The target is antibiotic biosynthesis monooxygenase.

Target sequence: MILEIAQIDVKQGMEEQFEAKVTEAVPLFQRAKGCRGMALHRSSEVPNRYRLFVDWERLENHTVDFRQSDDFKEWRRLVGSCFESPPYVEHTSQTGVGFGRESSQPR

Starting antibody Fv, with heavy and light chains each numbered sequentially: VH: QITLKESGPTLVKPTQTLTLTCTFSGFDLSDDEMGASWIRQPPGKALEWLASIYSQDRKHNNPSLKSRLTVTKDTSKNQVVLTMTNMDPVDTATYYCARVEFDVEDPVWFSVWGQGTLVTVSS VL: DIQMTQSPSSLSTSVGDRVTITCRASQGININLAWYQQKPGKAPKLLIYAYSTLHSGVASRFSGSGSGTDFTFTISSLQPEDVATYFCQQSLGNRITFGQGTKLEIK

Co-folded model of the target and the binder:
């Protein structure tokens, strides 16, 4: 259970185009082996900075399976020209610390 | 076909400032989507990354040298320029410029290199 | 800084042999690895990026693999023109470091 977190700085003026291209790319992640979820967040402090969150069952689902797929080539084609500079990508594991907001049912 | 060529002095005295120029051919630098980098190699030693400049002048310098390094683009001359202050004999190396590329998911690599220029720093 | 340690530091083998060079990172670097060939008096030449993707125009006898911190560069059948020094390079966090190199010679 791995959360990919990518910091992506887009070229100034390409923010809306980038969001549209990521929207177009959602199916690539939906069908990716081991992908359990994907979300794009925009920084409040740095308007051209985004964080992409992708839930993977295993690290290799991202770094091998998706990376080597034709869908990865399509992902690159859709968004690559929007990047101002190299992204920073890390992978994290849940620690068990946290809570969800889906429901707060009495016990 | 993209090619890069380094130019500048080959002999520098200690404490002087080195200025090296990388000239792009086969590509208009004002349209550069990826970037340019400077890398050096002391004789018989490993490569050492110095600095990169990306689109919209986004810069990334080697932290061990950051106060000594300035990298700039001169799009009117299709050039990237490295300035390195306070040169010392240990800075004797072959200096390369390279086209830096990156992927949408992190990796950075150097796809096209210049021939390199040896800079000797002697007292 | 992420240290890149190559093994072996030099290697002498015969034409037609399989060559394996390893590169170990001091911490996980995801897919942020490239391999270069450098001949005496020449600039490095990119062979492999994103740990396993062969650069355009590079012979198919070259390959890369690995996971986590351990990466392998392979020449499936050594040719005389492959005599060179080989370097790995990592780029995690937009901080670039190179391995110390492996000198490859023909017996």
């Amino acid at each position: 259970m791995i959360l990919e977190i990518a910091q992506i700085d887009v070229k100034q003026g390409m923010e809306e185009q980038f969001e549209a291209k990521v929207t177009e790319a959602v199916p690539l992640f939906q069908r990716a082996k081991g992908c359990r979820g994907m979300a794009l967040h925009r920084s409040s402090e740095v308007p051209n900075r985004y964080r992409l969150f992708v839930d993977w069952e295993r690290l290799e689902n991202h770094t091998v399976d998706f990376r080597q797929s034709d869908d990865f080539k399509e992902w690159r084609r859709l968004v690559g020209s929007c990047f101002e500079s190299p992204p920073y990508v890390e992978h994290t594991s849940q620690t068990g610390v946290g809570f969800g907001r889906e429901s707060s049912q009495p016990r | 076909q993209i090619t890069l060529k380094e130019s500048g002095p080959t002999l520098v005295k200690p404490t002087q400032t080195l200025t090296l120029t990388c000239t792009f051919s086969g590509f208009d630098l004002s349209d550069d989507e990826m970037g340019a980098s400077w890398i050096r190699q002391p004789p018989g030693k490993a490569l050492e990354w110095l600095a990169s400049i990306y689109s919209q002048d986004r810069k990334h310098n080697n932290p061990s040298l950051k106060s000594r390094l300035t990298v700039t683009k001169d799009t009117s001359k299709n050039q990237v320029v490295l300035t390195m202050t306070n040169m010392d004999p240990v800075d004797t190396a072959t200096y390369y410029c390279a086209r830096v590329e990156f992927d949408v998911e992190d990796p950075v690599w150097f796809s096209v290199w210049g021939q390199g220029t040896l800079v000797t720093v002697s007292s | 800084d992420i240290q890149m340690t190559q093994s072996p530091s030099s290697l002498s083998t015969s034409v037609g042999d399989r060559v394996t060079i390893t590169c170990r990172a001091s911490q996980g670097i995801n897919i942020n690895l490239a391999w270069y060939q450098q001949k005496p008096g020449k600039a490095p030449k990119l062979l492999i990026y994103a740990y396993s993707t062969l650069h355009s125009g590079v012979a198919s006898r070259f390959s890369g693999s690995g996971s986590g911190t351990d990466f392998t560069f392979t020449i499936s059948s050594l040719q005389p023109e492959d005599v060179a020094t080989y370097f790995c390079q990592q780029s995690l966090g937009n901080r670039i470091t190179f391995g110390q190199g492996t000198k490859l010679e023909i017996k």

All structures and binding outcomes here are computed predictions, and none has been measured.

## Round 1: light N30D

Light N30, in CDR-L1, only grazes target T63 and H91. Adding N30D to the binder should make binding far weaker than that of the starting design, which remains the running best.

The variant cannot be placed on the target with confidence. Since the side chain hardly changes size, the new charge or the missing amide donor may be responsible, but such faint contacts do not explain so large a loss.

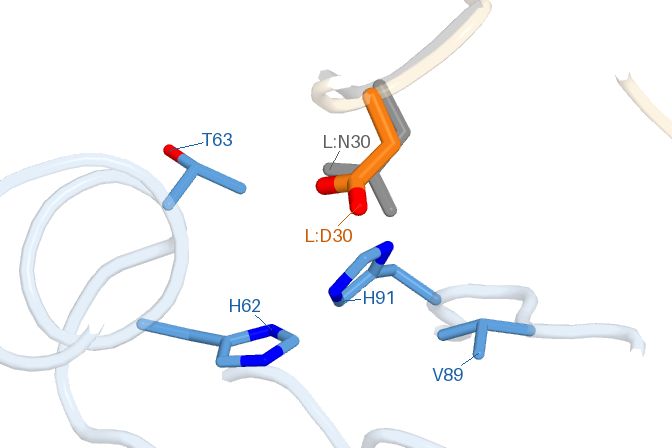
Light N30D laid onto the earlier pose, with the old side chain gray, the new one orange, and target H62, T63, V89 and H91 blue. Each close-up shows one of several predicted models, with close polar atoms joined by dashes; the text goes by what most predictions agree on, which may be fewer bonds.

## Round 2: light L92W

Light L92, in CDR-L3, brushes target Y88 and V89. The predicted outcome for L92W, compared with the running best, is a large loss.

No reliable binding mode emerges. There may be too little room beside this target strand for a rigid indole ring, and leucine stays.

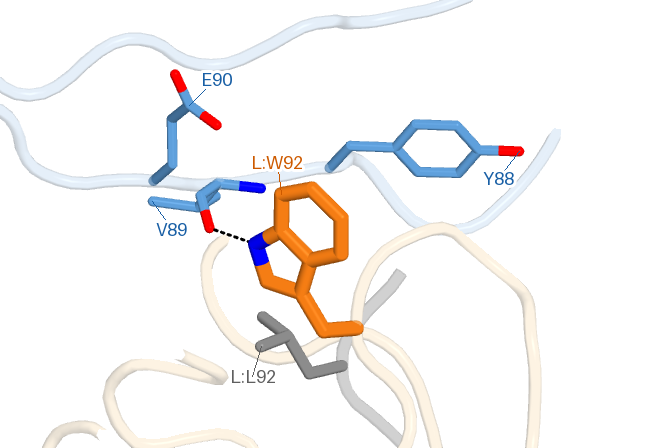
Light L92W beside target Y88, V89 and E90.

## Round 3: heavy Y54N

Heavy Y54, in CDR-H2, lies against target S85 and P86. When Y54N is introduced, the modelled complex is far weaker.

The variant's placement is uncertain. Aromatic rings stack well on proline, and a small polar amide probably cannot replace that surface. Tyrosine is kept.

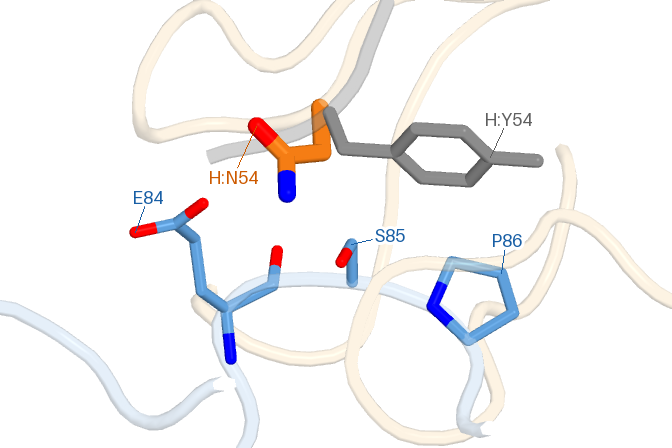
Heavy Y54N laid onto the earlier pose, near target E84, S85 and P86.

## Round 4: heavy V104L

Heavy V104, in CDR-H3, nestles among target F72, R76, V79 and F83. The V104L variant is expected to bind far more weakly than the running best.

There is no trustworthy pose from which to read new contacts. Leucine is also hydrophobic, so shape is the likely problem: it reaches farther and branches differently, which a snug pocket may not allow. Valine stays.

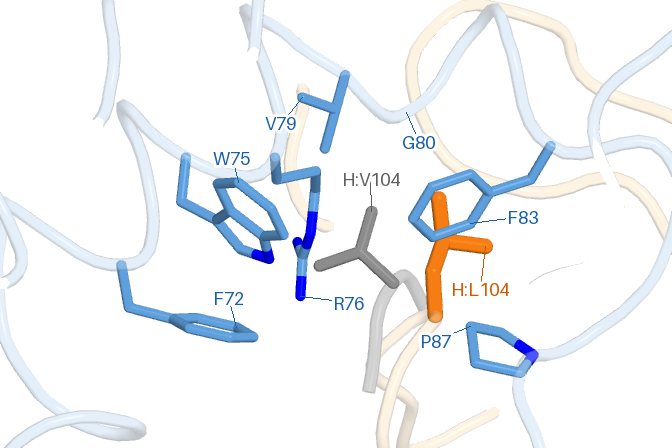
Heavy V104L among target residues including F72, W75, R76, V79 and F83.

## Round 5: heavy R58N

Heavy R58, in CDR-H2, forms salt bridges with target D9 and E84, although it also sits near the positive target R49. Adding R58N should make binding weaker.

Asparagine hydrogen-bonds to target E84 and S85, but the salt bridges are gone. So are the bridge from heavy E33 to target K11 and the hydrogen bond from heavy S55 to the target E84 backbone. A short neutral residue seems a poorer partner for this acidic patch, and arginine is retained.

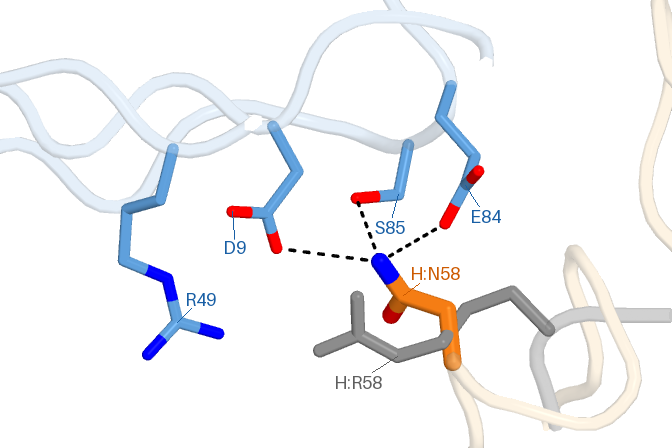
Heavy R58N with target D9, R49, E84 and S85.

## Round 6: heavy D106G

Heavy D106, in CDR-H3, makes only glancing contact with target P87 and V89. Against the running best, the computed outcome for D106G is a large gain, and the mutation is carried forward.

Glycine itself just skims target P86 and P87. Elsewhere, heavy D32 and S55 now rest against target K11, and heavy S55 bonds to the target E84 backbone through its own backbone. Removing the side chain may relieve crowding or free the loop to bend, letting the neighbouring loops seat better.

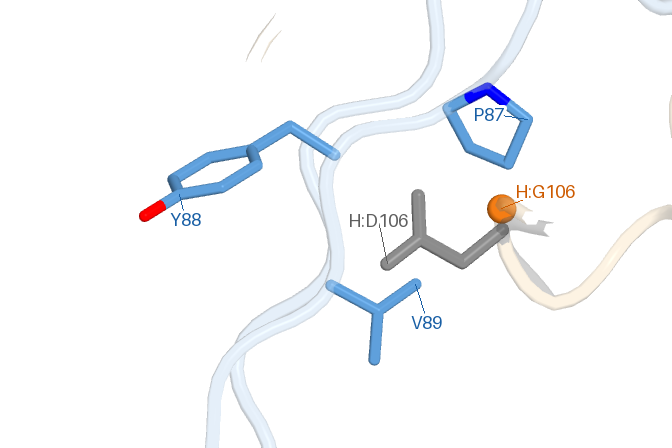
Heavy D106G next to target P87, Y88 and V89.

## Round 7: light G93Y

Light G93, in CDR-L3, scarcely reaches target Y88. When G93Y is introduced, the complex is predicted to be about as tight as before.

Tyrosine lies against target Y88 and E90 and hydrogen-bonds to the latter, while heavy R58 loses its packing against target D9. The added contacts may be too peripheral to matter, or may be offset by that loss. The running best is unchanged.

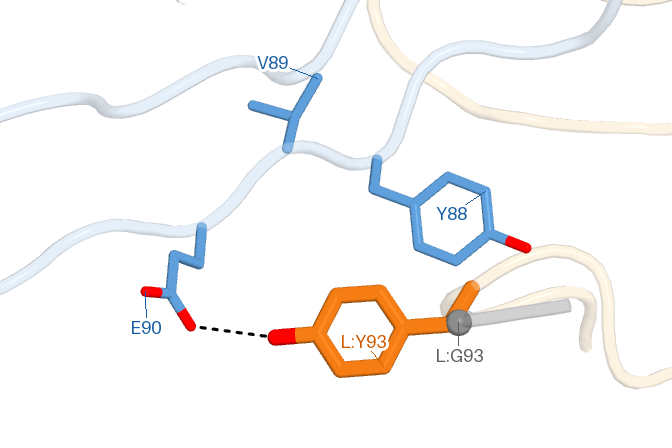
Light G93Y alongside target Y88, V89 and E90.

## Round 8: heavy R58Y

In the running best, heavy R58 lies along target D9, E84 and S85 and forms salt bridges with the acids. Binding of the R58Y variant is predicted to be far weaker.

Tyrosine covers the same residues and hydrogen-bonds to target N48, but supplies no positive charge. Heavy S55 also loses its packing and trades its backbone pairing with target E84 for a different hydrogen bond. Together with heavy R58N, this suggests that charge pairing matters more here than covering the surface. Arginine stays.

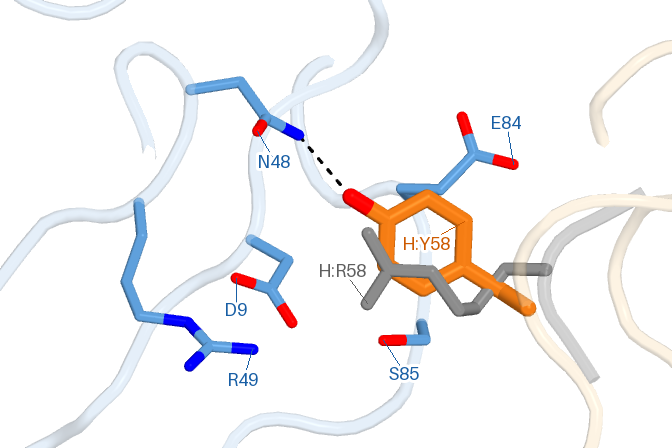
Heavy R58Y with target D9, N48, R49, E84 and S85.

## Round 9: heavy D32R

Heavy D32, in CDR-H1, rests against target K11. Adding D32R should leave binding about the same.

Arginine contacts target K11 and M14 and makes a backbone hydrogen bond to the lysine. It also brings like charges together, and heavy S55 loses contacts with target K11 and E84. These effects may roughly cancel, and the mutation is not adopted.

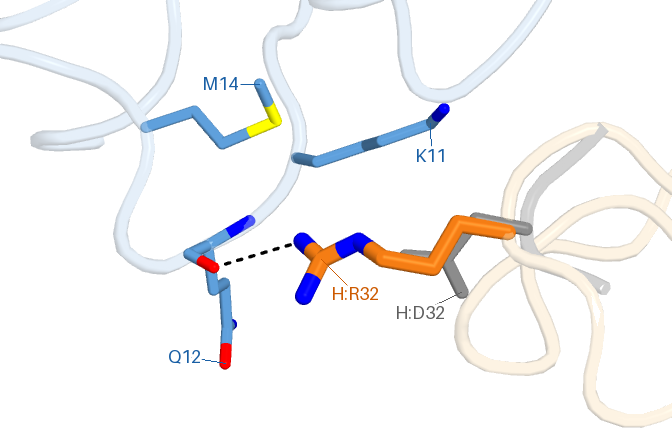
Heavy D32R near target K11, Q12 and M14.

## Round 10: heavy Y54T

Heavy Y54 still covers target S85 and P86. With the running best as the comparison, the modelled outcome for Y54T is a large loss.

The prediction settles on no dependable pose. Threonine offers a hydroxyl but, like asparagine, has neither the ring nor the reach of tyrosine. That supports a need for a broad surface over the target proline, and tyrosine remains.

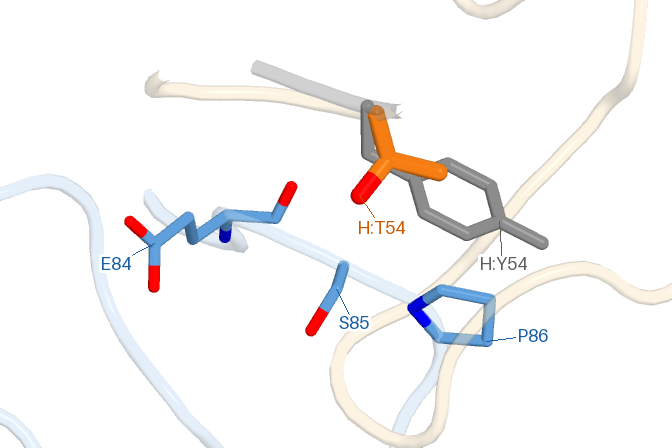
Heavy Y54T laid onto the earlier pose, beside target E84, S85 and P86.

## Round 11: heavy G106K

Heavy G106 lightly touches target P86 and P87. When G106K is introduced, the computed complex is far weaker.

Its geometry is too uncertain to assign contacts. Both aspartate and lysine fare much worse than glycine, which points to limited space or a backbone requirement more than to the sign of the charge. Glycine is kept.

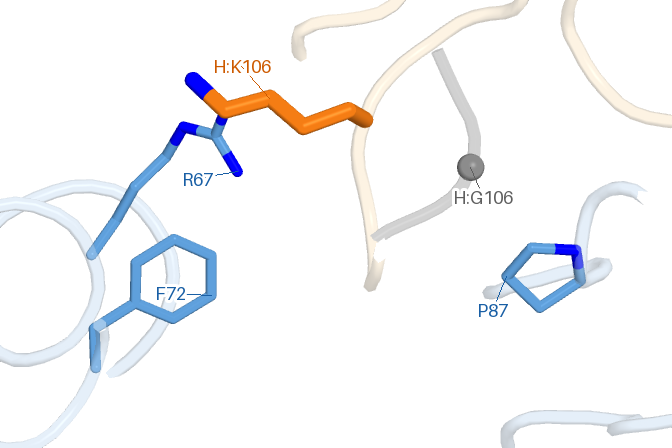
Heavy G106K laid onto the earlier pose, with target R67, F72 and P87.

## Round 12: heavy D32E

Heavy D32 contacts target K11, and D32E lengthens it while keeping its charge. This variant's predicted binding is on par with that of the running best.

Glutamate keeps the contact and adds a backbone hydrogen bond to target K11, while heavy R58 packs less closely against target D9. With either charge tolerated, this side chain probably contributes little. Aspartate stays.

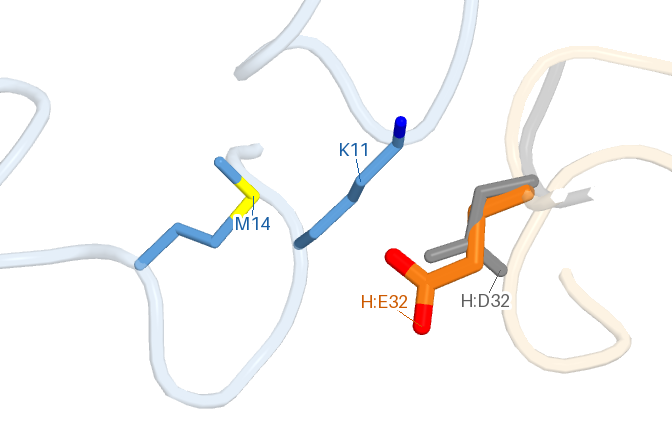
Heavy D32E next to target K11 and M14.

## Round 13: heavy F102V

Heavy F102, in CDR-H3, spreads across target F83, S85, P86 and P87. Adding F102V should make binding far weaker.

Valine reaches only target P86. Heavy D32 and E33 lose their contacts with target K11, and heavy Y54 leaves target S85. New contacts from heavy E105 to target R67 and from light I31 to target T63 do not compensate. The phenyl ring probably anchors the binder on this target loop, and it is retained.

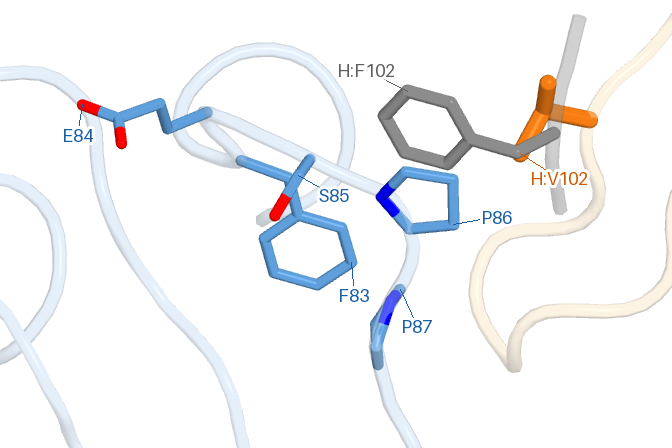
Heavy F102V against the target stretch from F83 to P87.

## Round 14: light G93R

Light G93 has only its faint contact with target Y88. Relative to the running best, the expected outcome for G93R is a wash.

Arginine lies against target Y88 and hydrogen-bonds to it, and light N94 meets target P86. Meanwhile, packing is lost between heavy D32 and target K11 and between heavy R58 and target D9. As with tyrosine, there appears to be room for a large residue but little net reward. Glycine remains.

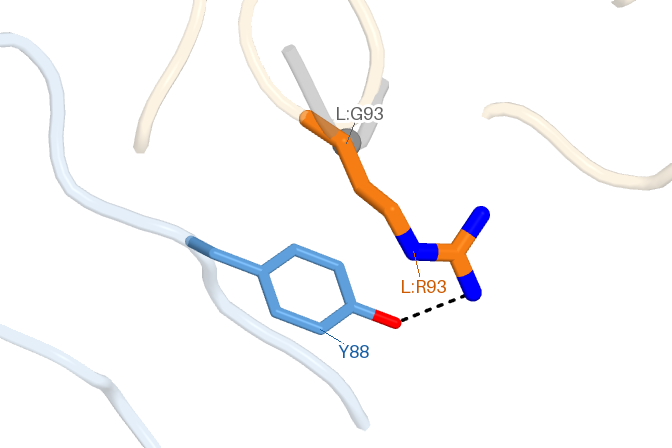
Light G93R beside target Y88.

## Round 15: heavy E105D

Heavy E105, in CDR-H3, hydrogen-bonds to target H62 and touches target F72, with its charge close to the acidic target E4. When E105D is introduced, the predicted complex is tighter, and the mutation joins the running best.

Aspartate keeps the contact with target F72, gives up the hydrogen bond, and forms a salt bridge with target R67, clear of target E4. Heavy D103 gains contact with target F72 and light I31 with target T63, although some packing at target K11 and D9 is lost. The shorter side chain likely exchanges a repulsion for an attraction.

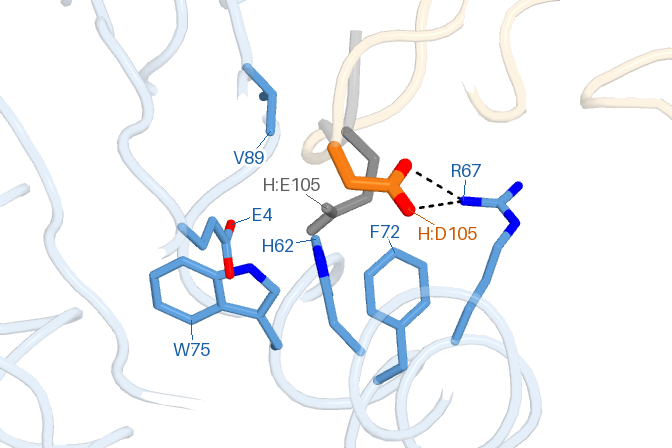
Heavy E105D among target residues including E4, H62, R67 and F72.

## The resulting design

The best design of the series carries heavy D106G and heavy E105D, and is predicted to bind far better than the start, with a confidently modelled interface.

Final sequences: VH: QITLKESGPTLVKPTQTLTLTCTFSGFDLSDDEMGASWIRQPPGKALEWLASIYSQDRKHNNPSLKSRLTVTKDTSKNQVVLTMTNMDPVDTATYYCARVEFDVDGPVWFSVWGQGTLVTVSS VL: DIQMTQSPSSLSTSVGDRVTITCRASQGININLAWYQQKPGKAPKLLIYAYSTLHSGVASRFSGSGSGTDFTFTISSLQPEDVATYFCQQSLGNRITFGQGTKLEIK

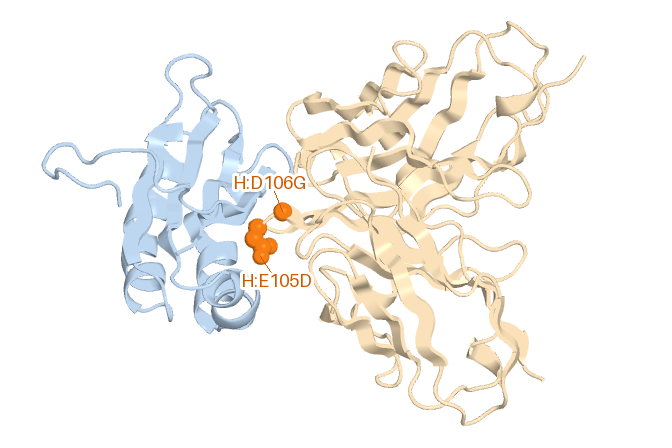
The whole final complex, with the target pale blue, the binder pale orange, and the mutations heavy E105D and D106G as orange spheres.

## What this target wants

The predictions favor an interface carried mainly by CDR-H2 and CDR-H3. Aromatic rings at heavy 54 and 102 cover the target loop around P86, and the smaller replacements tried are very costly. Heavy 104 favors a compact valine against target F72, R76 and F83, where even leucine is poorly tolerated. Heavy 106 favors glycine over either charged residue tried.

They also favor well-placed charges: arginine at heavy 58 for target D9 and E84, and the shorter acid at heavy 105, toward target R67 and away from target E4. The modelled salt bridges from heavy D103 to target R67 and R76, and from heavy E33 to target K11, fit this pattern, although neither binder residue is varied here.

In the light chain, the predictions argue against aspartate at 30 and tryptophan at 92, even though the starting residues hardly touch the target. Heavy 32 and light 93 accept the substitutions tried, but extra contacts there bring no clear gain in predicted binding.